The starting design is an 87-residue helical minibinder, modelled against a NusG-like N-terminal domain-containing protein from Mesonia.

Target sequence: MGWMAVYVKSRAEKKVAAQLQQQGVEVFCPLKTEIRQWSDRKKKLEVPYFPSYVFTAVQNEKSRLSILQTNGVVGFVHWLGKPAVISDAEMQEVMRFFEAYPTEQICINTFETGQLVAITTGMMKGKRGEILQHSKKYAVVAIEQLGFVLRVKVPKTAIS

Starting binder sequence: QSKKSSAFVLLPILLRFGMDFLDNPDKAKDFLELIARLFKRNGFISDKEYDELMEKIKKAYESDEDGQYEAFLEIMEELLEILEKNQ

This is the structural model for those sequences.
């Protein structure tokens, strides 16, 4: 049948992926390493690259039903009223991309989120958004565009 | 019709979270190339548009950090606009 995207409850991605693997379902749920710093402590977390999504190879109707009944699964992602099917070739290209790079560590300071800013230069000039995190040189800004929320990393010199 | 359905699920998900790759130039470059290949495979861009995009990516990642950043955002914006027009 092919690959399908499964929408899952927030922060249940790893648990759902593990449960599906135990059922013999082939899954793709790539993780990244985040280092979060609270005051004088650091915590290392593995978080999904795609929050709320797990990709699954669906072989037949029995497998599809079993996936739907797994705790934490909300449902399959649909396109035009039918479950969207992703070809094996496309999924293999995506999986190869994630396999080619080691897990990177990202230091996220969550205590400085929420500030609203405007982007003052570049292709995103005039866009406004909320700072999700920032570093020495850059800020990651959440911007809504075309029904998506983009996480845009911008130089601090390009925001106000 | 049905062939384009995977593109309208997979590509928006990839593009939505693609900014996470900006801090690793090699990964960011490979990500943009992956997306360009998927757009070409699904017929959203012509062979000529694909070649132009691949050259733009190549030149951007031969430049400094500011050039890489600007090109990444420009290409992502262009790809999102193309995806919207094909819905």

The binder's first helix lays Leu10, Ile13, Leu14, Phe17 and Phe21 across a hydrophobic target surface that includes Tyr49, Phe50, Tyr53, Phe55, Val94 and Phe97. Its second helix runs along the target's Glu90, Glu93, Phe97 and Tyr101, and its fourth reaches residues near the target's C-terminus.

All structures here are computed, and every verdict on binding is a prediction from a modelled interface, not a measurement. Each candidate makes one swap in the template, meaning the best binder design so far.

## Candidate 1: Ser6 to Gln

Modelled with the target, the Ser6 to Gln variant is seemingly a weaker binder. In the first helix, serine touches the target's Ile86 and hydrogen-bonds to Glu90. The longer glutamine trades both for contact with Val85, including a backbone hydrogen bond. A short polar side chain probably fits better, and serine stays.

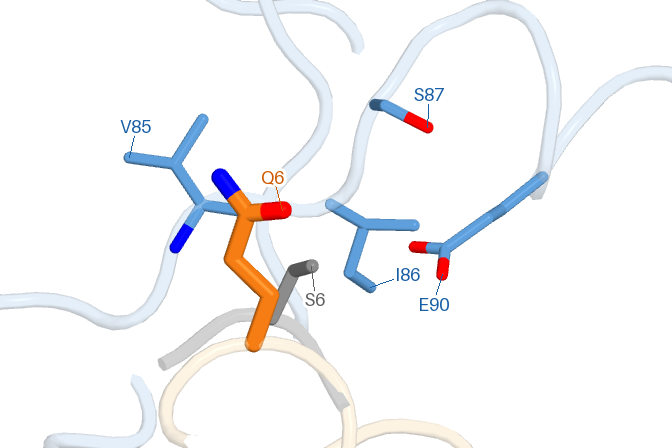
Ser6 to Gln, with the old side chain gray, the new one orange, and target residues including Val85, Ile86 and Glu90 blue. These views use one predicted model apiece and draw its polar contacts as dashes; the description keeps to bonds found in a majority of the models.

## Candidate 2: Asp20 to Gln

If you swap Asp20 to Gln, predicted binding goes up. Aspartate, late in the first helix, forms a salt bridge with the target's Lys32. Glutamine holds that lysine through a hydrogen bond and adds another to the backbone of target Tyr49. Its longer reach and ability to donate a hydrogen bond plausibly explain the gain. Gln20 joins the template.

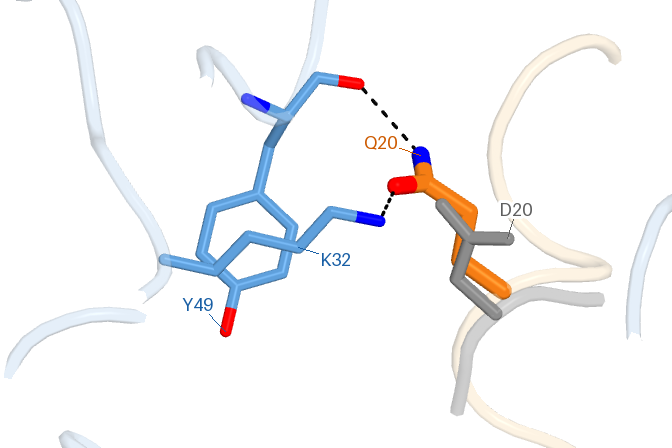
Asp20 to Gln, beside target Lys32 and Tyr49.

## Candidate 3: Arg41 to Ser

Arg41 to Ser is predicted to be neutral for binding. This second-helix arginine lies against the target's Glu90 and pairs with Glu93, whereas serine makes no lasting contact. The salt bridge appears dispensable, perhaps because binder Arg37 also pairs with Glu93. A tie leaves the template unchanged.

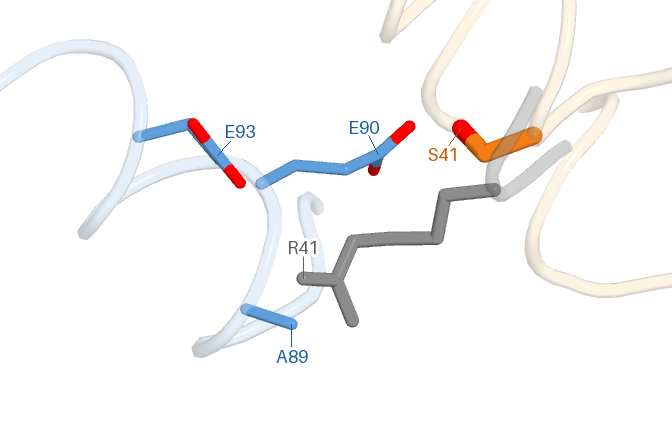
Arg41 to Ser, near target Ala89, Glu90 and Glu93.

## Candidate 4: Phe31 to Leu

When Phe31 to Leu is introduced, modelled binding declines. Both side chains reach from the second helix to the target's Phe97, so the contact survives. Leucine may simply cover that ring less well than another aromatic does. Phe31 stays.

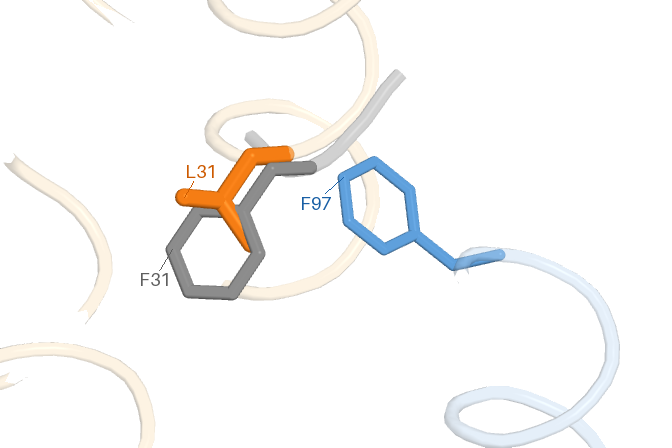
Phe31 to Leu, beside target Phe97.

## Candidate 5: Tyr69 to Asp

Tyr69 to Asp is expected to leave affinity about the same. In the template, this fourth-helix tyrosine only grazes the target's Lys153. Aspartate instead forms a salt bridge with Lys136, whose benefit may be offset by the cost of shedding water. The swap is not kept.

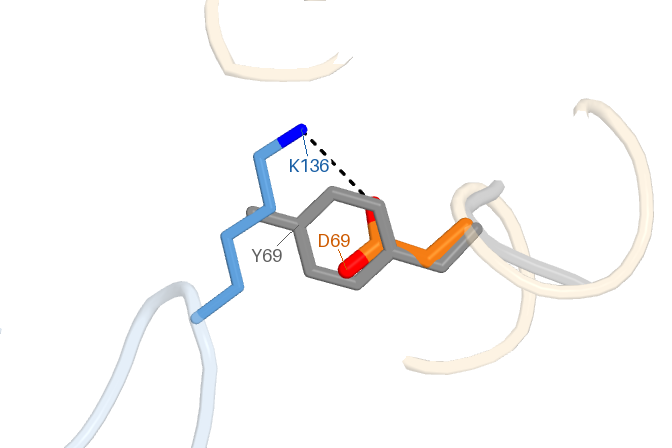
Tyr69 to Asp near target Lys136, with the old binder overlaid on the new pose.

## Candidate 6: Phe8 to Trp

The Phe8 to Trp variant seems no different as a binder in the model. Either ring, early in the first helix, rests against the target's Trp79. The larger one finds no additional partner, and the template keeps Phe8.

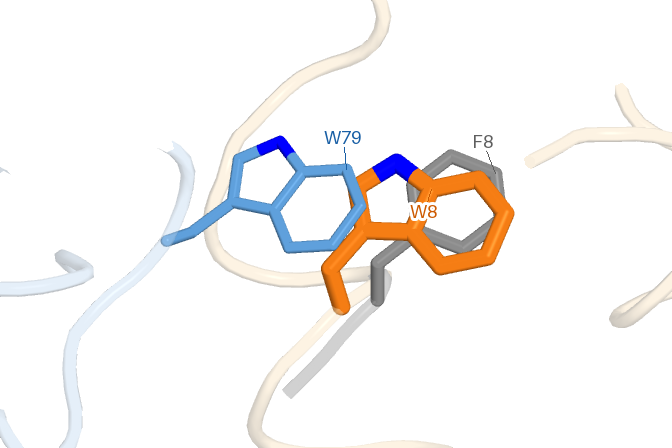
Phe8 to Trp, beside target Trp79.

## Candidate 7: Phe21 to Trp

If you change Phe21 to Trp, computed binding goes down. Both residues sit at the end of the first helix among the target's Tyr49, Phe97 and Phe98. The contacts do not explain the loss, though the bulkier ring may fit this cluster awkwardly. Phe21 stays.

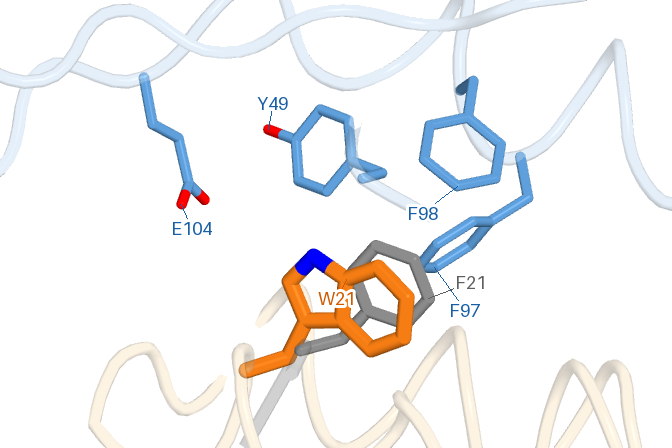
Phe21 to Trp, among target Tyr49, Phe97 and Phe98.

## Candidate 8: Phe31 to Ile

Phe31 to Ile is predicted to be detrimental to binding. Isoleucine still meets the target's Phe97. Elsewhere, binder Leu10 loses target Phe55, while new contacts appear at binder Arg16, Tyr69 and Glu84. With leucine and isoleucine both falling short, position 31 seems to prefer its aromatic ring, which is retained.

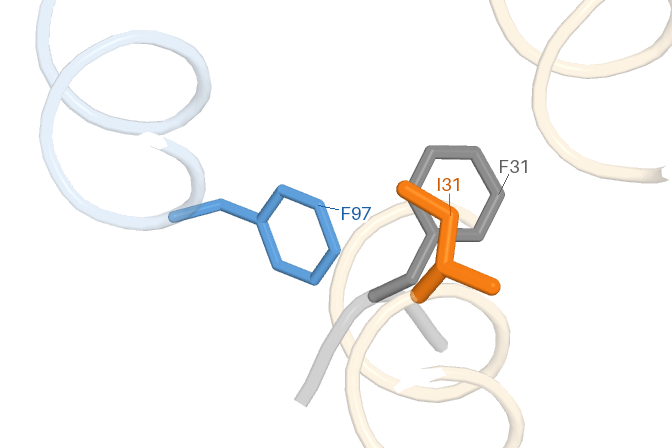
Phe31 to Ile, beside target Phe97.

## Candidate 9: Ser5 to Asp

With Ser5 swapped to Asp, predicted binding holds steady. Both residues touch the target's Trp79 from the start of the first helix, and the added charge finds no partner. The template is unchanged.

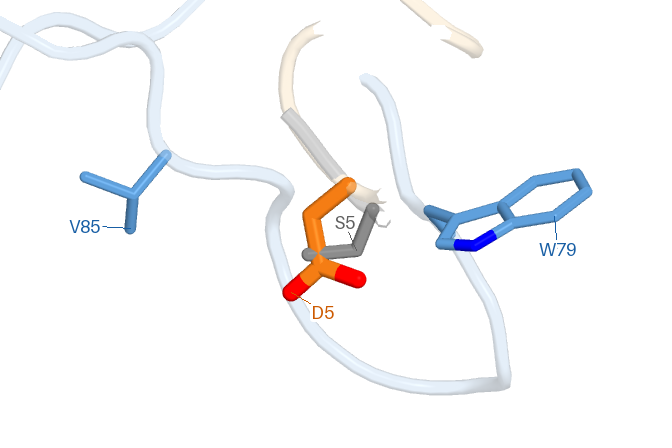
Ser5 to Asp, near target Trp79 and Val85.

## Candidate 10: Glu77 to His

Glu77 to His is expected to leave affinity intact. This fourth-helix glutamate has no persistent target contact in the template, while histidine leans against the target's Met123. That contact apparently adds little, and the swap is set aside.

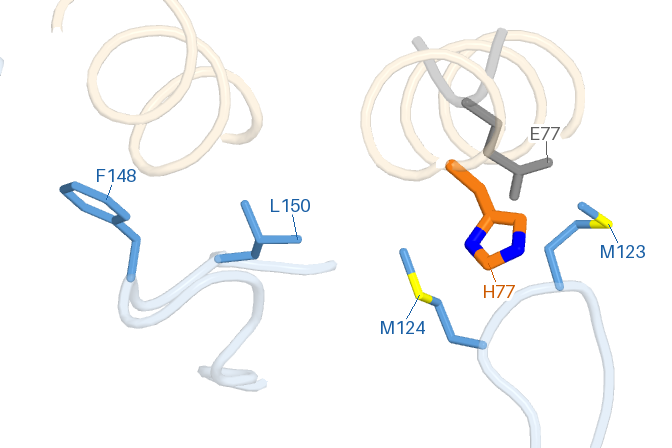
Glu77 to His, near target Met123, Met124, Phe148 and Leu150.

## Candidate 11: Arg16 to Met

In the modelled complex, the Arg16 to Met variant binds much as the template does. Arginine in the first helix has no settled partner on the target. Methionine touches target Val149, and its backbone hydrogen-bonds to that of Arg151. The contacts leave it unclear why no gain follows. Arg16 remains.

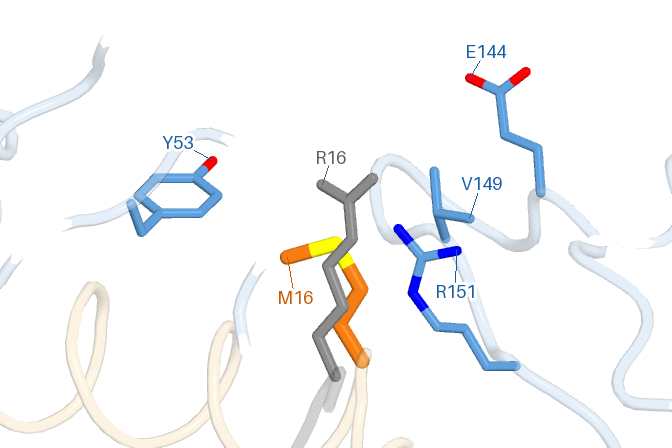
Arg16 to Met, near target Tyr53, Val149 and Arg151.

## Candidate 12: Lys27 to Met

If you swap Lys27 to Met, predicted binding rises. Lysine, early in the second helix, lies against the target's Phe97 and Tyr101 and hydrogen-bonds to Thr103. Methionine gives up that bond but keeps both rings, adds target Tyr49, and bonds to Tyr101 through its own backbone. Elsewhere, binder Met19 loses target Arg151. A flexible, uncharged chain probably suits these aromatic surroundings better than a charged one. Met27 joins Gln20 in the template.

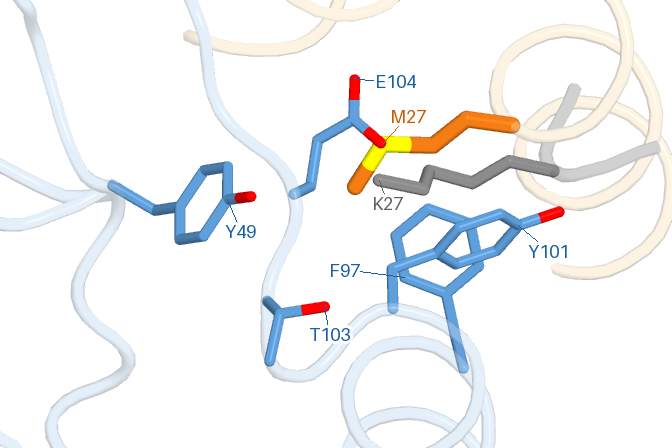
Lys27 to Met, among target Tyr49, Phe97, Tyr101 and Thr103.

## Candidate 13: Met27 to Phe

Applied to the new template, Met27 to Phe is predicted to harm binding. Phenylalanine still touches the target's Phe97 and Tyr101 but loses Tyr49 and the backbone hydrogen bond. Hydrophobicity alone seems insufficient, since a rigid ring may not settle where methionine can bend. Met27 stays.

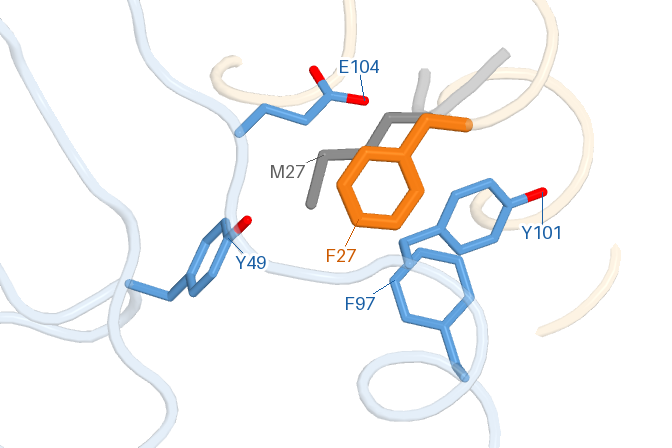
Met27 to Phe, among target Tyr49, Phe97 and Tyr101.

## Candidate 14: Phe8 to Ala

When Phe8 to Ala is introduced, computed binding holds steady. Even alanine touches the target's Trp79. Meanwhile binder Ser5 loses that residue, and binder Val9 gains target Ile86. Since small and large side chains fare alike, size seems to matter little here. The template keeps Phe8.

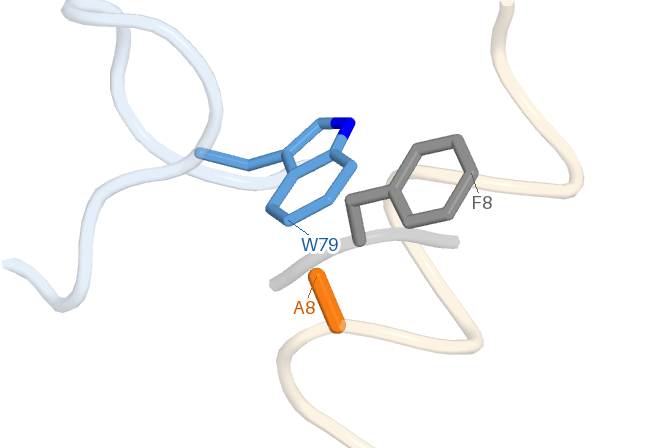
Phe8 to Ala, beside target Trp79.

## Candidate 15: Asp26 to Asn

Asp26 to Asn is expected to leave affinity essentially unchanged. At the start of the second helix, both residues hydrogen-bond to the target's Tyr101 through their backbone, which may explain the tolerance. Asparagine also rests against that tyrosine, but is not adopted.

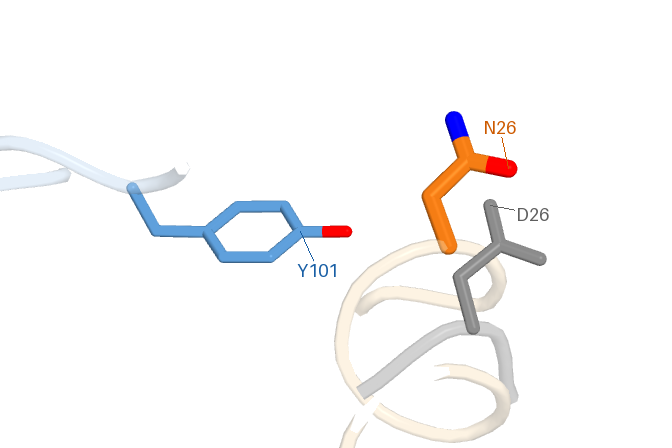
Asp26 to Asn, beside target Tyr101.

## Candidate 16: Ser5 to Glu

The modelled Ser5 to Glu variant is seemingly no stronger or weaker as a binder. Glutamate keeps serine's contact with the target's Trp79 and extends to Val85, hydrogen-bonding to its backbone. Such a bond near the binder's tip may merely replace one with water. Ser5 remains.

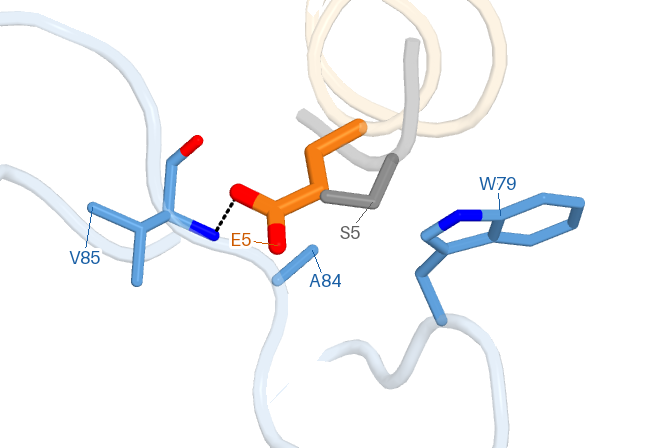
Ser5 to Glu, near target Trp79, Ala84 and Val85.

## Candidate 17: Ile13 to Glu

If you change Ile13 to Glu, predicted binding falls sharply. From the middle of the first helix, isoleucine nestles among the target's Phe50, Tyr53 and Phe55, of which glutamate retains only Tyr53. Neighbours shift too: binder Leu10 loses target Val94, and binder Gln20 loses its bond to the target's Tyr49 backbone. Burying a charge in this hydrophobic patch is the likely cause. Ile13 stays.

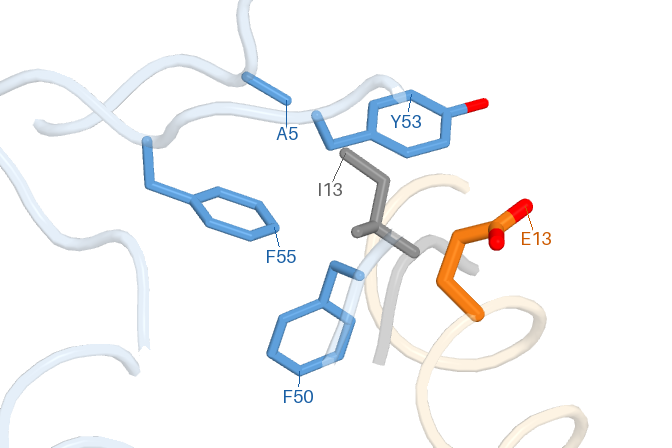
Ile13 to Glu, among target Phe50, Tyr53 and Phe55.

## Candidate 18: Phe17 to Tyr

Phe17 to Tyr is predicted to be neutral for binding. Both rings extend from the first helix to the target's Phe50, Pro51 and Tyr53. Tyrosine adds a hydrogen bond to the Pro51 backbone, perhaps just repaying the cost of taking its hydroxyl out of water. The swap is not carried forward.

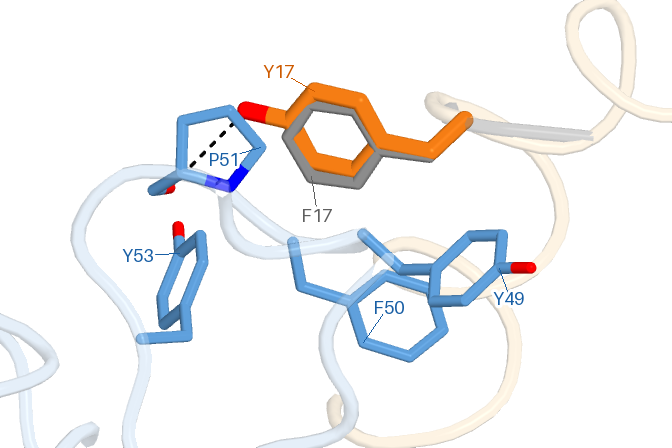
Phe17 to Tyr, among target Phe50, Pro51 and Tyr53.

## The final design and what the target wants

The best design is candidate 12, which carries Asp20 to Gln and Lys27 to Met and is predicted to bind far better than the start, with a confidently modelled interface.

Final binder sequence: QSKKSSAFVLLPILLRFGMQFLDNPDMAKDFLELIARLFKRNGFISDKEYDELMEKIKKAYESDEDGQYEAFLEIMEELLEILEKNQ

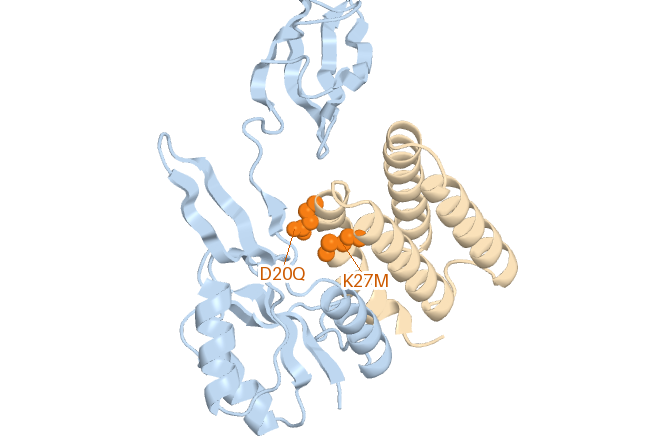
The final complex, with the target pale blue, the binder pale orange, and the binder's Gln20 and Met27 side chains as orange spheres.

The predictions favor a hydrophobic first-helix face against the target's aromatic surface, centred on binder Ile13 and continuing to Phe21. Binder Leu10, Leu14 and Leu34 also line the interface, though no swap tests them, and position 17 accepts either Phe or Tyr. Around the target's Phe97, the models prefer an aromatic ring at binder position 31 and flexible methionine at 27. Among the binder's polar residues, they favor a short serine at 6, facing target Glu90, and glutamine at 20, linking target Lys32 and the Tyr49 backbone.

Binder positions 5, 8, 16, 26, 41, 69 and 77 tolerate the swaps tried, and extra contacts there bring no clear predicted gain. The predictions argue against bulkier rings at 21 and 27, leucine or isoleucine at 31, glutamine at 6 and, above all, a negative charge at 13.